A tryptophan sits just ahead of the two catalytic cysteines of thioredoxin, and its broad, flat ring was the landmark of our site. The target was the mitochondrial thioredoxin from Archelosauria, and the binder a 119-residue nanobody. Every structure and every effect on binding here came from computational prediction, not measurement.

The target: MAQRLVLRRFLSISPQKLSVPLVSILSKVSAAPCYPRSLVPLTQITVPASIRTFSTTPVCRATFNIQDGSDFQDRVVNSQKPVVVDFHAQWCGPCKILGPRLEKMVAKQQGKVLMAKVDIDDHTDLAIEYEVSAVPTVLAMKNGDVVDKFVGIKDEDQLEAFLKKLIGA

The starting nanobody: QVQLVESGGGLVQAGGSLRLSCGASGTDEIPYEMGWYRQASGKQRELVASIKSSGIIEYADSVKGRFTISRDNAKNTVYLQMNSLKPEDTAVYYCKAIQLGDYPSSFYWGQGTQVTVSS

The two are predicted to dock like this:
Amino acid sequence: MAQRLVLRRFLSISPQKLSVPLVSILSKVSAAPCYPRSLVPLTQITVPASIRTFSTTPVCRATFNIQDGSDFQDRVVNSQKPVVVDFHAQWCGPCKILGPRLEKMVAKQQGKVLMAKVDIDDHTDLAIEYEVSAVPTVLAMKNGDVVDKFVGIKDEDQLEAFLKKLIGA
Amino acid sequence: QVQLVESGGGLVQAGGSLRLSCGASGTDEIPYEMGWYRQASGKQRELVASIKSSGIIEYADSVKGRFTISRDNAKNTVYLQMNSLKPEDTAVYYCKAIQLGDYPSSFYWGQGTQVTVSS
């Protein structure tokens, strides 16, 4: 459907003439397309059994871990879709409850919102930049700007309201 | 509100020693973890050493055997004894404290203290 067409279109338009200086941003967005984790077949030619057990569950489609600062710039700040940013830590008990719950609620939005996971111990610069001093903290980001924020645990109804507000419903 | 105040930074020749102190104020609770991070010019802030309230200690590989972290729970203070200093240890050293909670857990940074190691 449109997700596969978007990936195909980005590959075909790389050399296009640019009246917009954001072509690299469009390419970056297309480079992180909606694939289930079972899409690893492109990189797992020699793993027959594990690939076959891959399900159609698209958990990794909308949720990803931030690797470094350029990853955050590309996948969050320059995102065409709204992004919820989950700041968490391994020592944070409440994060173990919120994280999976938020992932579940994001998955229900059918790709209208993305979820970026930021470990504050691996990305102290991001936590400092966004003034995060408690975990869990979730930022709602749209067009590179923080438009909403909460700290602590929310239940599913509260998370649904948070996401729908971000999406524009 | 928890405040962290670092002290003990300065200029020292290679092979020398410094002792950093960080006092935590604004809380009666002993932090779950206190530690030291450093940020060299143009680099990201990195862990140097940490100590949990349980006494569990962690060091970065680059400082093992040269740096020693300790804490005084009665004063809510953490110390970093830095021996055999190298020019590569030049950085701003930041104190961090973690306080666990149910909703949420909080962490705090100090303002930083400059350590400069001349060759």

Numbering runs sequentially along each chain, without an antibody scheme. At the outset, the binder's CDR3 loop gathered I98, L100, S105 and F107 around that tryptophan, the target's W91. The backbones of S105 and F107 hydrogen-bonded to the target's V135 and S133, and the binder's K96 formed a salt bridge with the target's D121. Each round made substitutions in the reference, meaning the best design so far.

## Round 1

The Y32L, I98V, F107R variant of the binder was predicted to lose a great deal of affinity. The binder's Y32, in CDR1, had only grazed the target's W91, but I98 had leaned on it, and F107 had covered a largely nonpolar patch including W91, I120 and A134. No reliable pose emerged. A charge on that patch was plausibly costly, though three simultaneous substitutions left the blame unassigned.

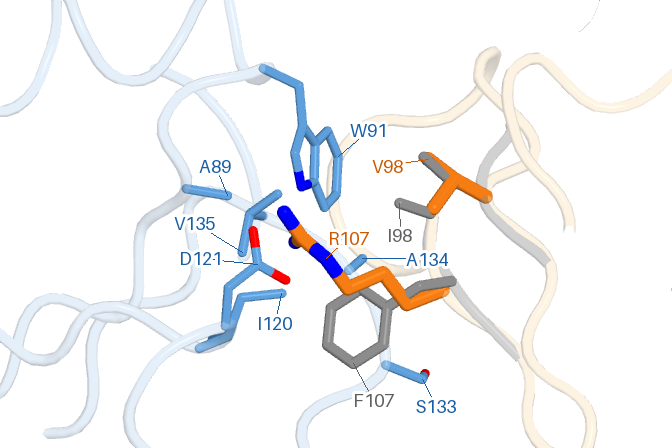
F107R and I98V overlaid on the earlier pose near the target's W91, I120 and A134, with old side chains gray, new ones orange and target residues blue. These views use one predicted model apiece and draw its polar contacts as dashes; a bond that most other predictions lack is treated as absent in the text.

## Round 2

Here D102W lowered predicted binding. The binder's D102, in CDR3, had scarcely reached the target's P94, and the tryptophan variant could not be placed with confidence. So faint a contact did not explain the loss.

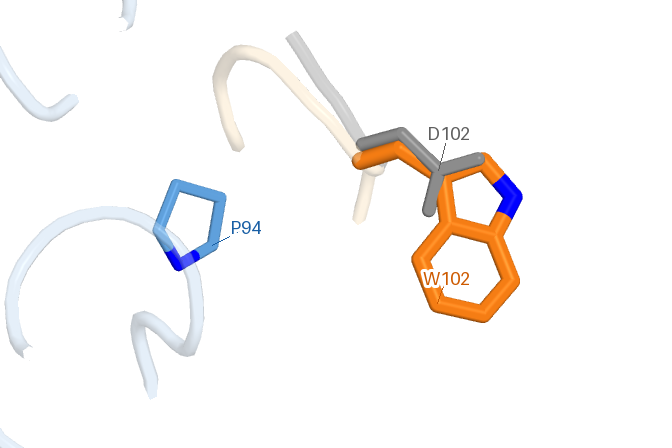
D102W overlaid on the earlier pose, beside the target's P94.

## Round 3

Following I98T and G101E, the binder was expected to hold the target far less tightly, and its pose became uncertain. Threonine put a hydroxyl where isoleucine had met the target's W91, while glutamate replaced a flexible glycine near the target's P94. Either might have unsettled CDR3.

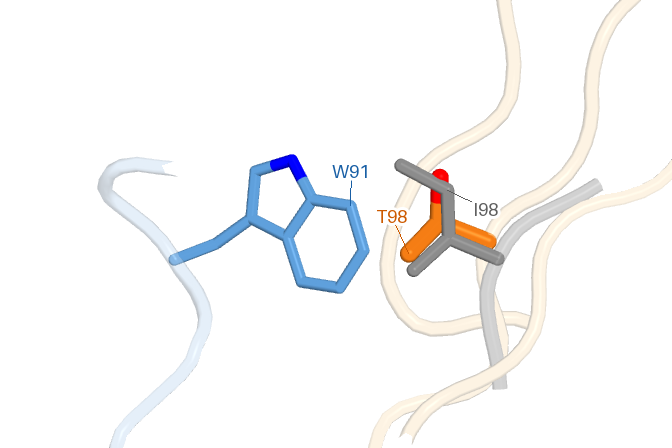
I98T beside the target's W91.

## Round 4

For the Y32Q, I98S, F107N variant, the computed strength of binding shrank sharply. All three binder side chains had lain on or near the target's W91, and all became smaller and polar. No dependable pose remained, perhaps because little nonpolar surface was left to meet the ring.

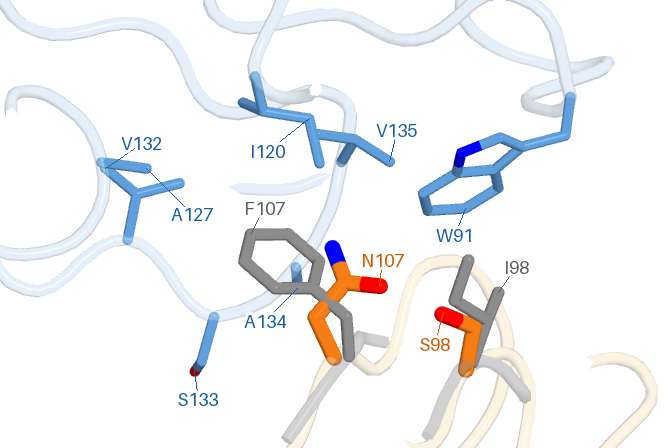
F107N and I98S overlaid on the earlier pose, near the target's W91, I120 and A134.

## Round 5

The Y103W variant was predicted to keep about the same affinity. The binder's tyrosine had rested on the target's I153, and tryptophan rested on P94 instead. One nonpolar contact apparently paid for the other, and the reference stayed.

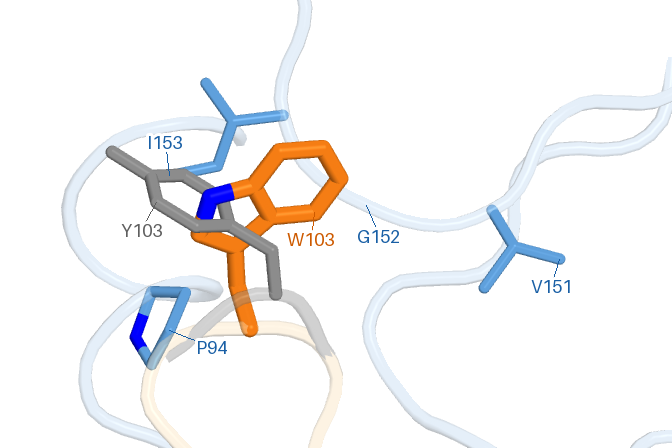
Y103W with the target's P94 and I153.

## Round 6

Here Y32V reduced modelled binding, leaving no trustworthy pose. Although the binder's tyrosine had only brushed the target's W91, this lone substitution suggested that a short, branched side chain could not stand in for its ring.

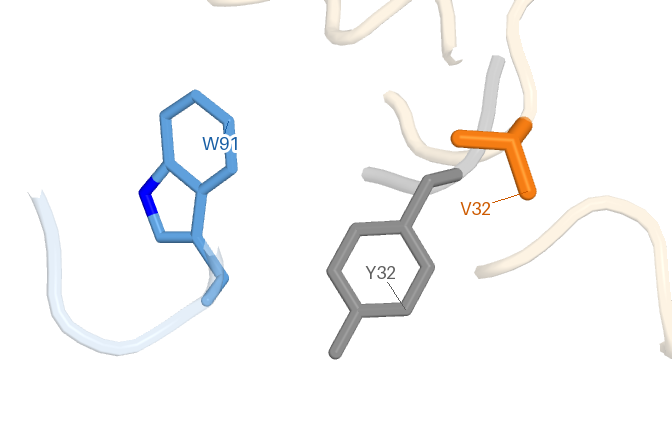
Y32V beside the target's W91.

## Round 7

Following F107I, the binder was expected to grip the target more tightly. Isoleucine gave up the target's A127 and V132 but retained W91, I120, S133 and A134, along with the backbone bond to S133. Elsewhere, the binder's Y32 settled onto W91, and its framework residues Q44 and R45 reached the target's D125. The new shape may have let the whole nanobody seat better. This became the reference.

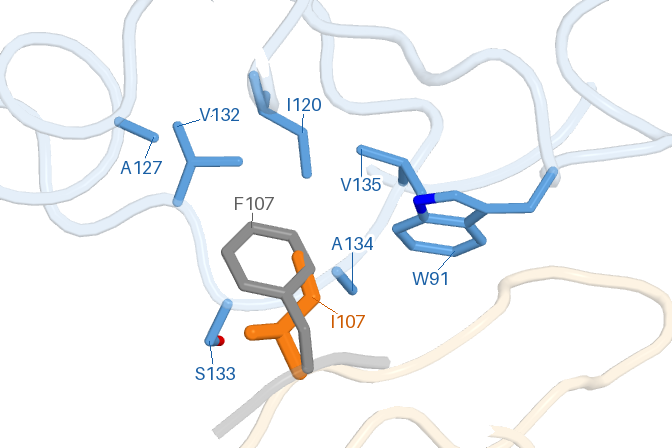
F107I among the target's W91, I120, A127, V132, S133 and A134.

## Round 8

For the Y32W, P104Y variant, the predicted strength of binding grew greatly. The binder's W32 offered a larger ring to the target's W91, while Y104 kept proline's contacts with the target's A134 and V151 and added G152. Next door, the binder's Y103 gained a backbone hydrogen bond to the target's I153, possibly because removing proline freed the loop, though R45 lost its bond to D125. Neither substitution was tested alone, and both entered the reference.

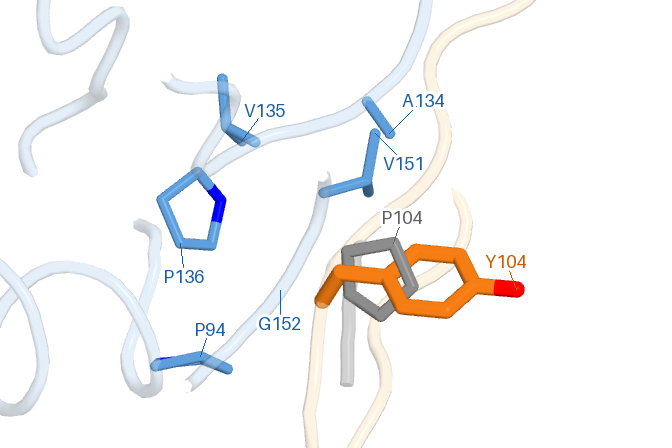
P104Y with the target's A134, V151 and G152.

## Round 9

The I98L, Y104W, S105I variant lost predicted affinity. The binder's L98 and W104 kept their predecessors' partners, and I105 added the target's C92 and P94. However, the binder's L100 came off W91, and I107 came off both W91 and I120. Extra bulk may have pushed these neighbours away.

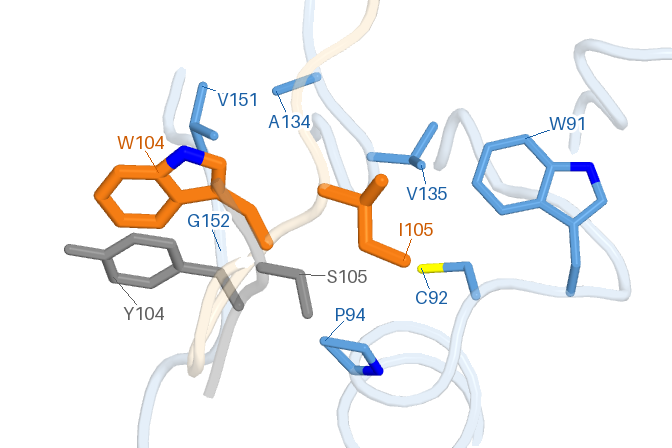
Y104W and S105I near the target's W91, C92, P94 and V151.

## Round 10

Here W32F, Y104L and S105D together weakened computed binding. The binder's F32 still met the target's W91, with a smaller ring, and L104 let go of A134. D105 reached the target's C92 and P94 but brought a charge into mostly nonpolar surroundings. Any of the three could have contributed.

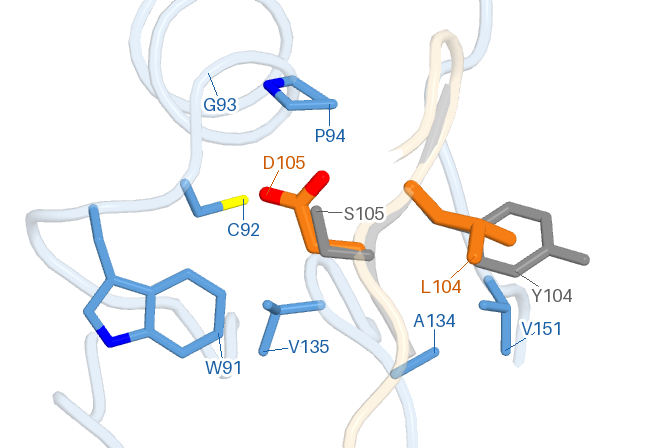
S105D and Y104L near the target's W91, C92, P94, A134 and V151.

## Round 11

Following Y103F, S105I and I107L, the binder was expected to bind less tightly. F103 kept its backbone bond to the target's I153 but no longer nestled against it. I105 again spread onto the target's C92 and P94, while L107 lost W91 and V135. As in round 9, the binder's L100 left W91, hinting that isoleucine at 105 crowded the group around the ring.

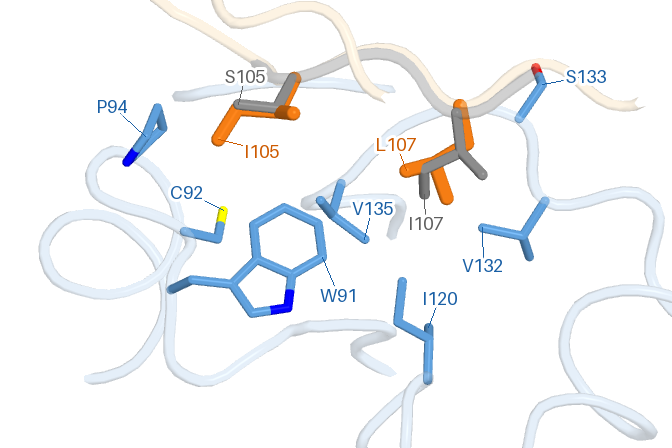
I107L and S105I with the target's W91, C92, P94, I120 and V135.

## Round 12

For the G101M, Y104E variant, the modelled strength of binding fell. Methionine, like glycine, hardly touched the target's P94. Glutamate held only V151 of the tyrosine's three target partners, and a carboxylate probably suited that uncharged surface poorly, although the loss of glycine could also have mattered.

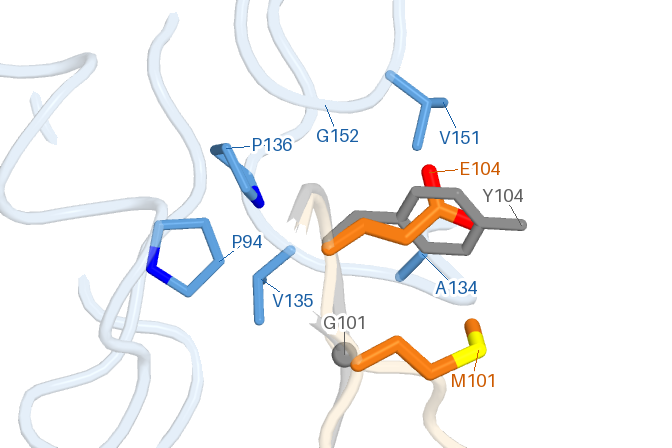
Y104E and G101M near the target's P94, A134, V151 and G152.

## Round 13

The Y103D, Y104L, I107W variant was predicted to retain roughly the same affinity. The binder's D103 lost the backbone bond to the target's I153, and L104 kept only G152. Meanwhile, W107 preserved all of isoleucine's contacts and added the target's V132, and the binder's Q44 hydrogen-bonded to D125. Gains may have offset losses, and evidently position 107 could take a large ring. The reference stood.

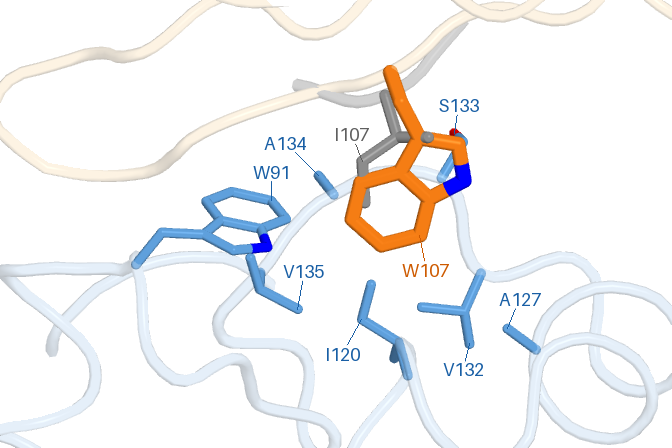
I107W among the target's W91, I120, V132, S133, A134 and V135.

## Round 14

Here P31L, Y104P and I107F cut predicted binding steeply. The binder's position 31, in CDR1, made no lasting contact either way. The other two substitutions restored starting residues: P104 lost the target's G152, and F107 traded V135 for A127 and V132. The backbone bond from the binder's Y103 to I153 vanished, as did the contact of R45 with the target's I128. Undoing parts of two earlier gains was the likeliest cause.

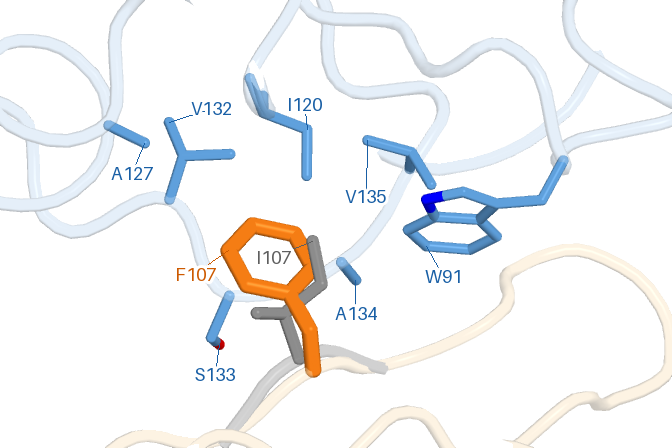
I107F, with the old binder overlaid on the new pose, near the target's W91, A127, V132 and V135.

## Round 15

Following I98V, Y104R and I107V, the binder was expected to hold on less tightly. V98 still touched the target's W91, but R104 kept only V151. V107 retained W91 and the backbone bond to S133 while losing its packing against I120 and S133 through V135, so valine seemed too short to span the patch.

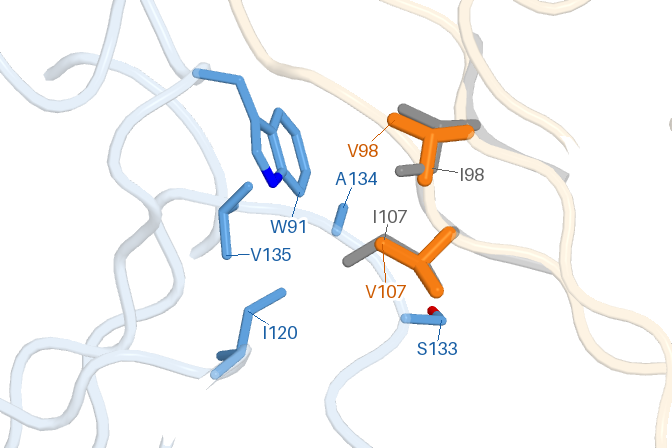
I107V and I98V with the target's W91, I120, S133, A134 and V135.

## Round 16

For the D102E, Y104F, S105P variant, the computed strength of binding declined. The binder's E102 lost aspartate's faint contacts, while F104 matched tyrosine's. P105 added packing on the target's C92, P94 and V135, yet the binder's Y103 lost its backbone bond to I153. Proline may have constrained the loop unhelpfully.

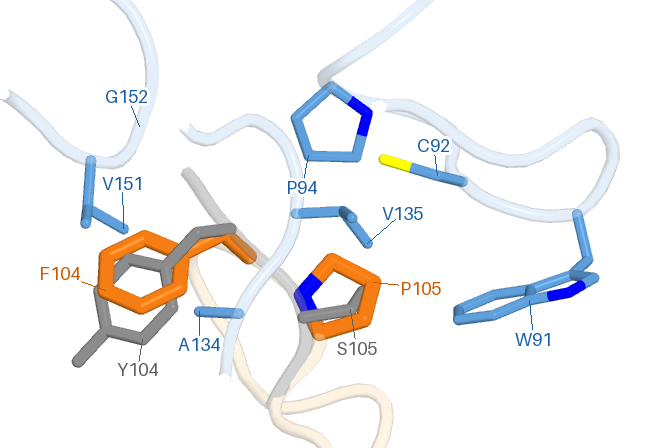
Y104F and S105P near the target's C92, P94, V135 and V151.

## Round 17

The Y103A, I107Q variant was predicted to lose affinity. Both binder positions kept their backbone bonds, but alanine no longer lay against the target's I153, and glutamine lost A134 and V135. The binder's R45 also left the target's I128. Backbone pairing apparently needed nonpolar packing around it.

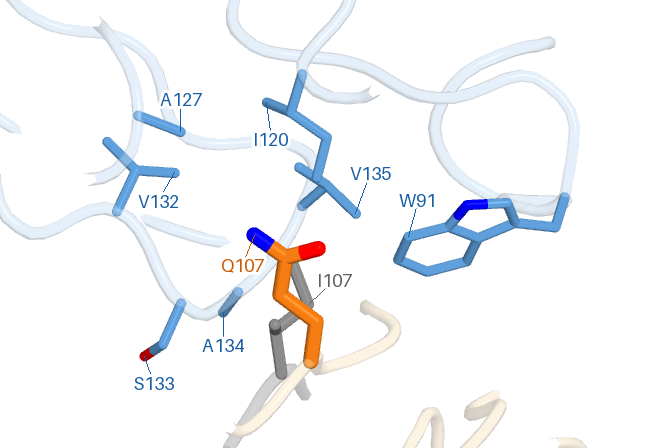
I107Q near the target's W91, I120, A134 and V135.

## Round 18

Here P31L, K52R and E58K raised predicted binding. The binder's L31 and K58 had no stable target contact, and R52, in CDR2, merely skimmed the target's W91. Elsewhere, the binder's framework Y37 met the target's T124 and Q44 hydrogen-bonded to D125, while I107 slipped off W91. The substitutions' own contacts did not explain the gain, which may have reflected a small shift in pose. All three were kept.

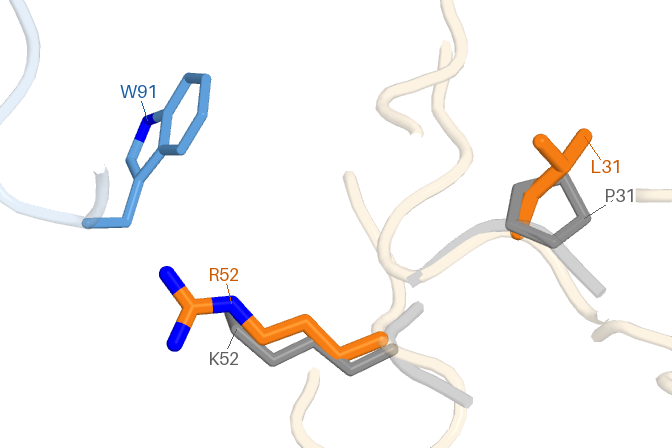
K52R and P31L with the target's W91.

## What the target asked for

That last variant was the best overall, carrying P31L, Y32W, K52R, E58K, P104Y and F107I. It had a confidently modelled interface and far stronger predicted binding than the start.

Its sequence: QVQLVESGGGLVQAGGSLRLSCGASGTDEILWEMGWYRQASGKQRELVASIRSSGIIKYADSVKGRFTISRDNAKNTVYLQMNSLKPEDTAVYYCKAIQLGDYYSSIYWGQGTQVTVSS

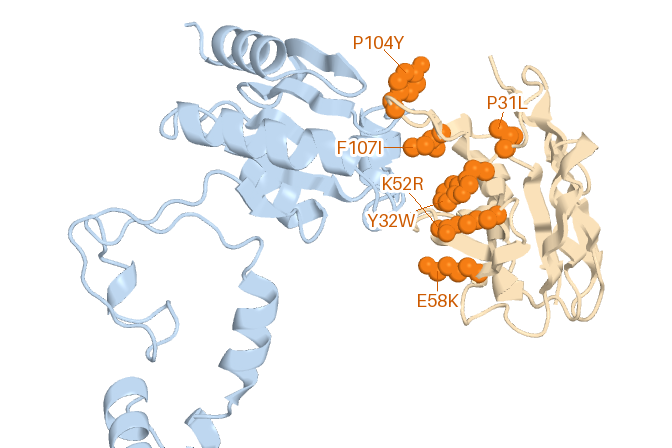
The final complex, with the target pale blue, the binder pale orange and side chains that differ from the start as orange spheres.

The predictions favored surrounding the target's W91 with an aromatic residue at binder position 32, tryptophan in the best design, and aliphatic side chains at 98 and 100. They favored a small serine at 105, where bulkier replacements made more contacts but appeared only in variants predicted to be weaker.

Along the target's S133 to V135, they favored backbone hydrogen bonds from binder positions 105 and 107, with a substantial nonpolar side chain at 107: isoleucine, or possibly tryptophan. At the target's V151 to I153, the preferred arrangement was tyrosine at 104 beside a backbone bond from 103. The binder's K96 salt bridge to D121, never varied, and the framework's Y37, Q44, R45 and W109 against the target's T124, D125 and I128 completed the interface.

The predictions disfavored small or nonaromatic residues at 32, polar ones at 98 and 107, charge or proline at 104, and tryptophan at 102. Most of those warnings came from combined substitutions, so they were less certain than the lessons from substitutions made alone.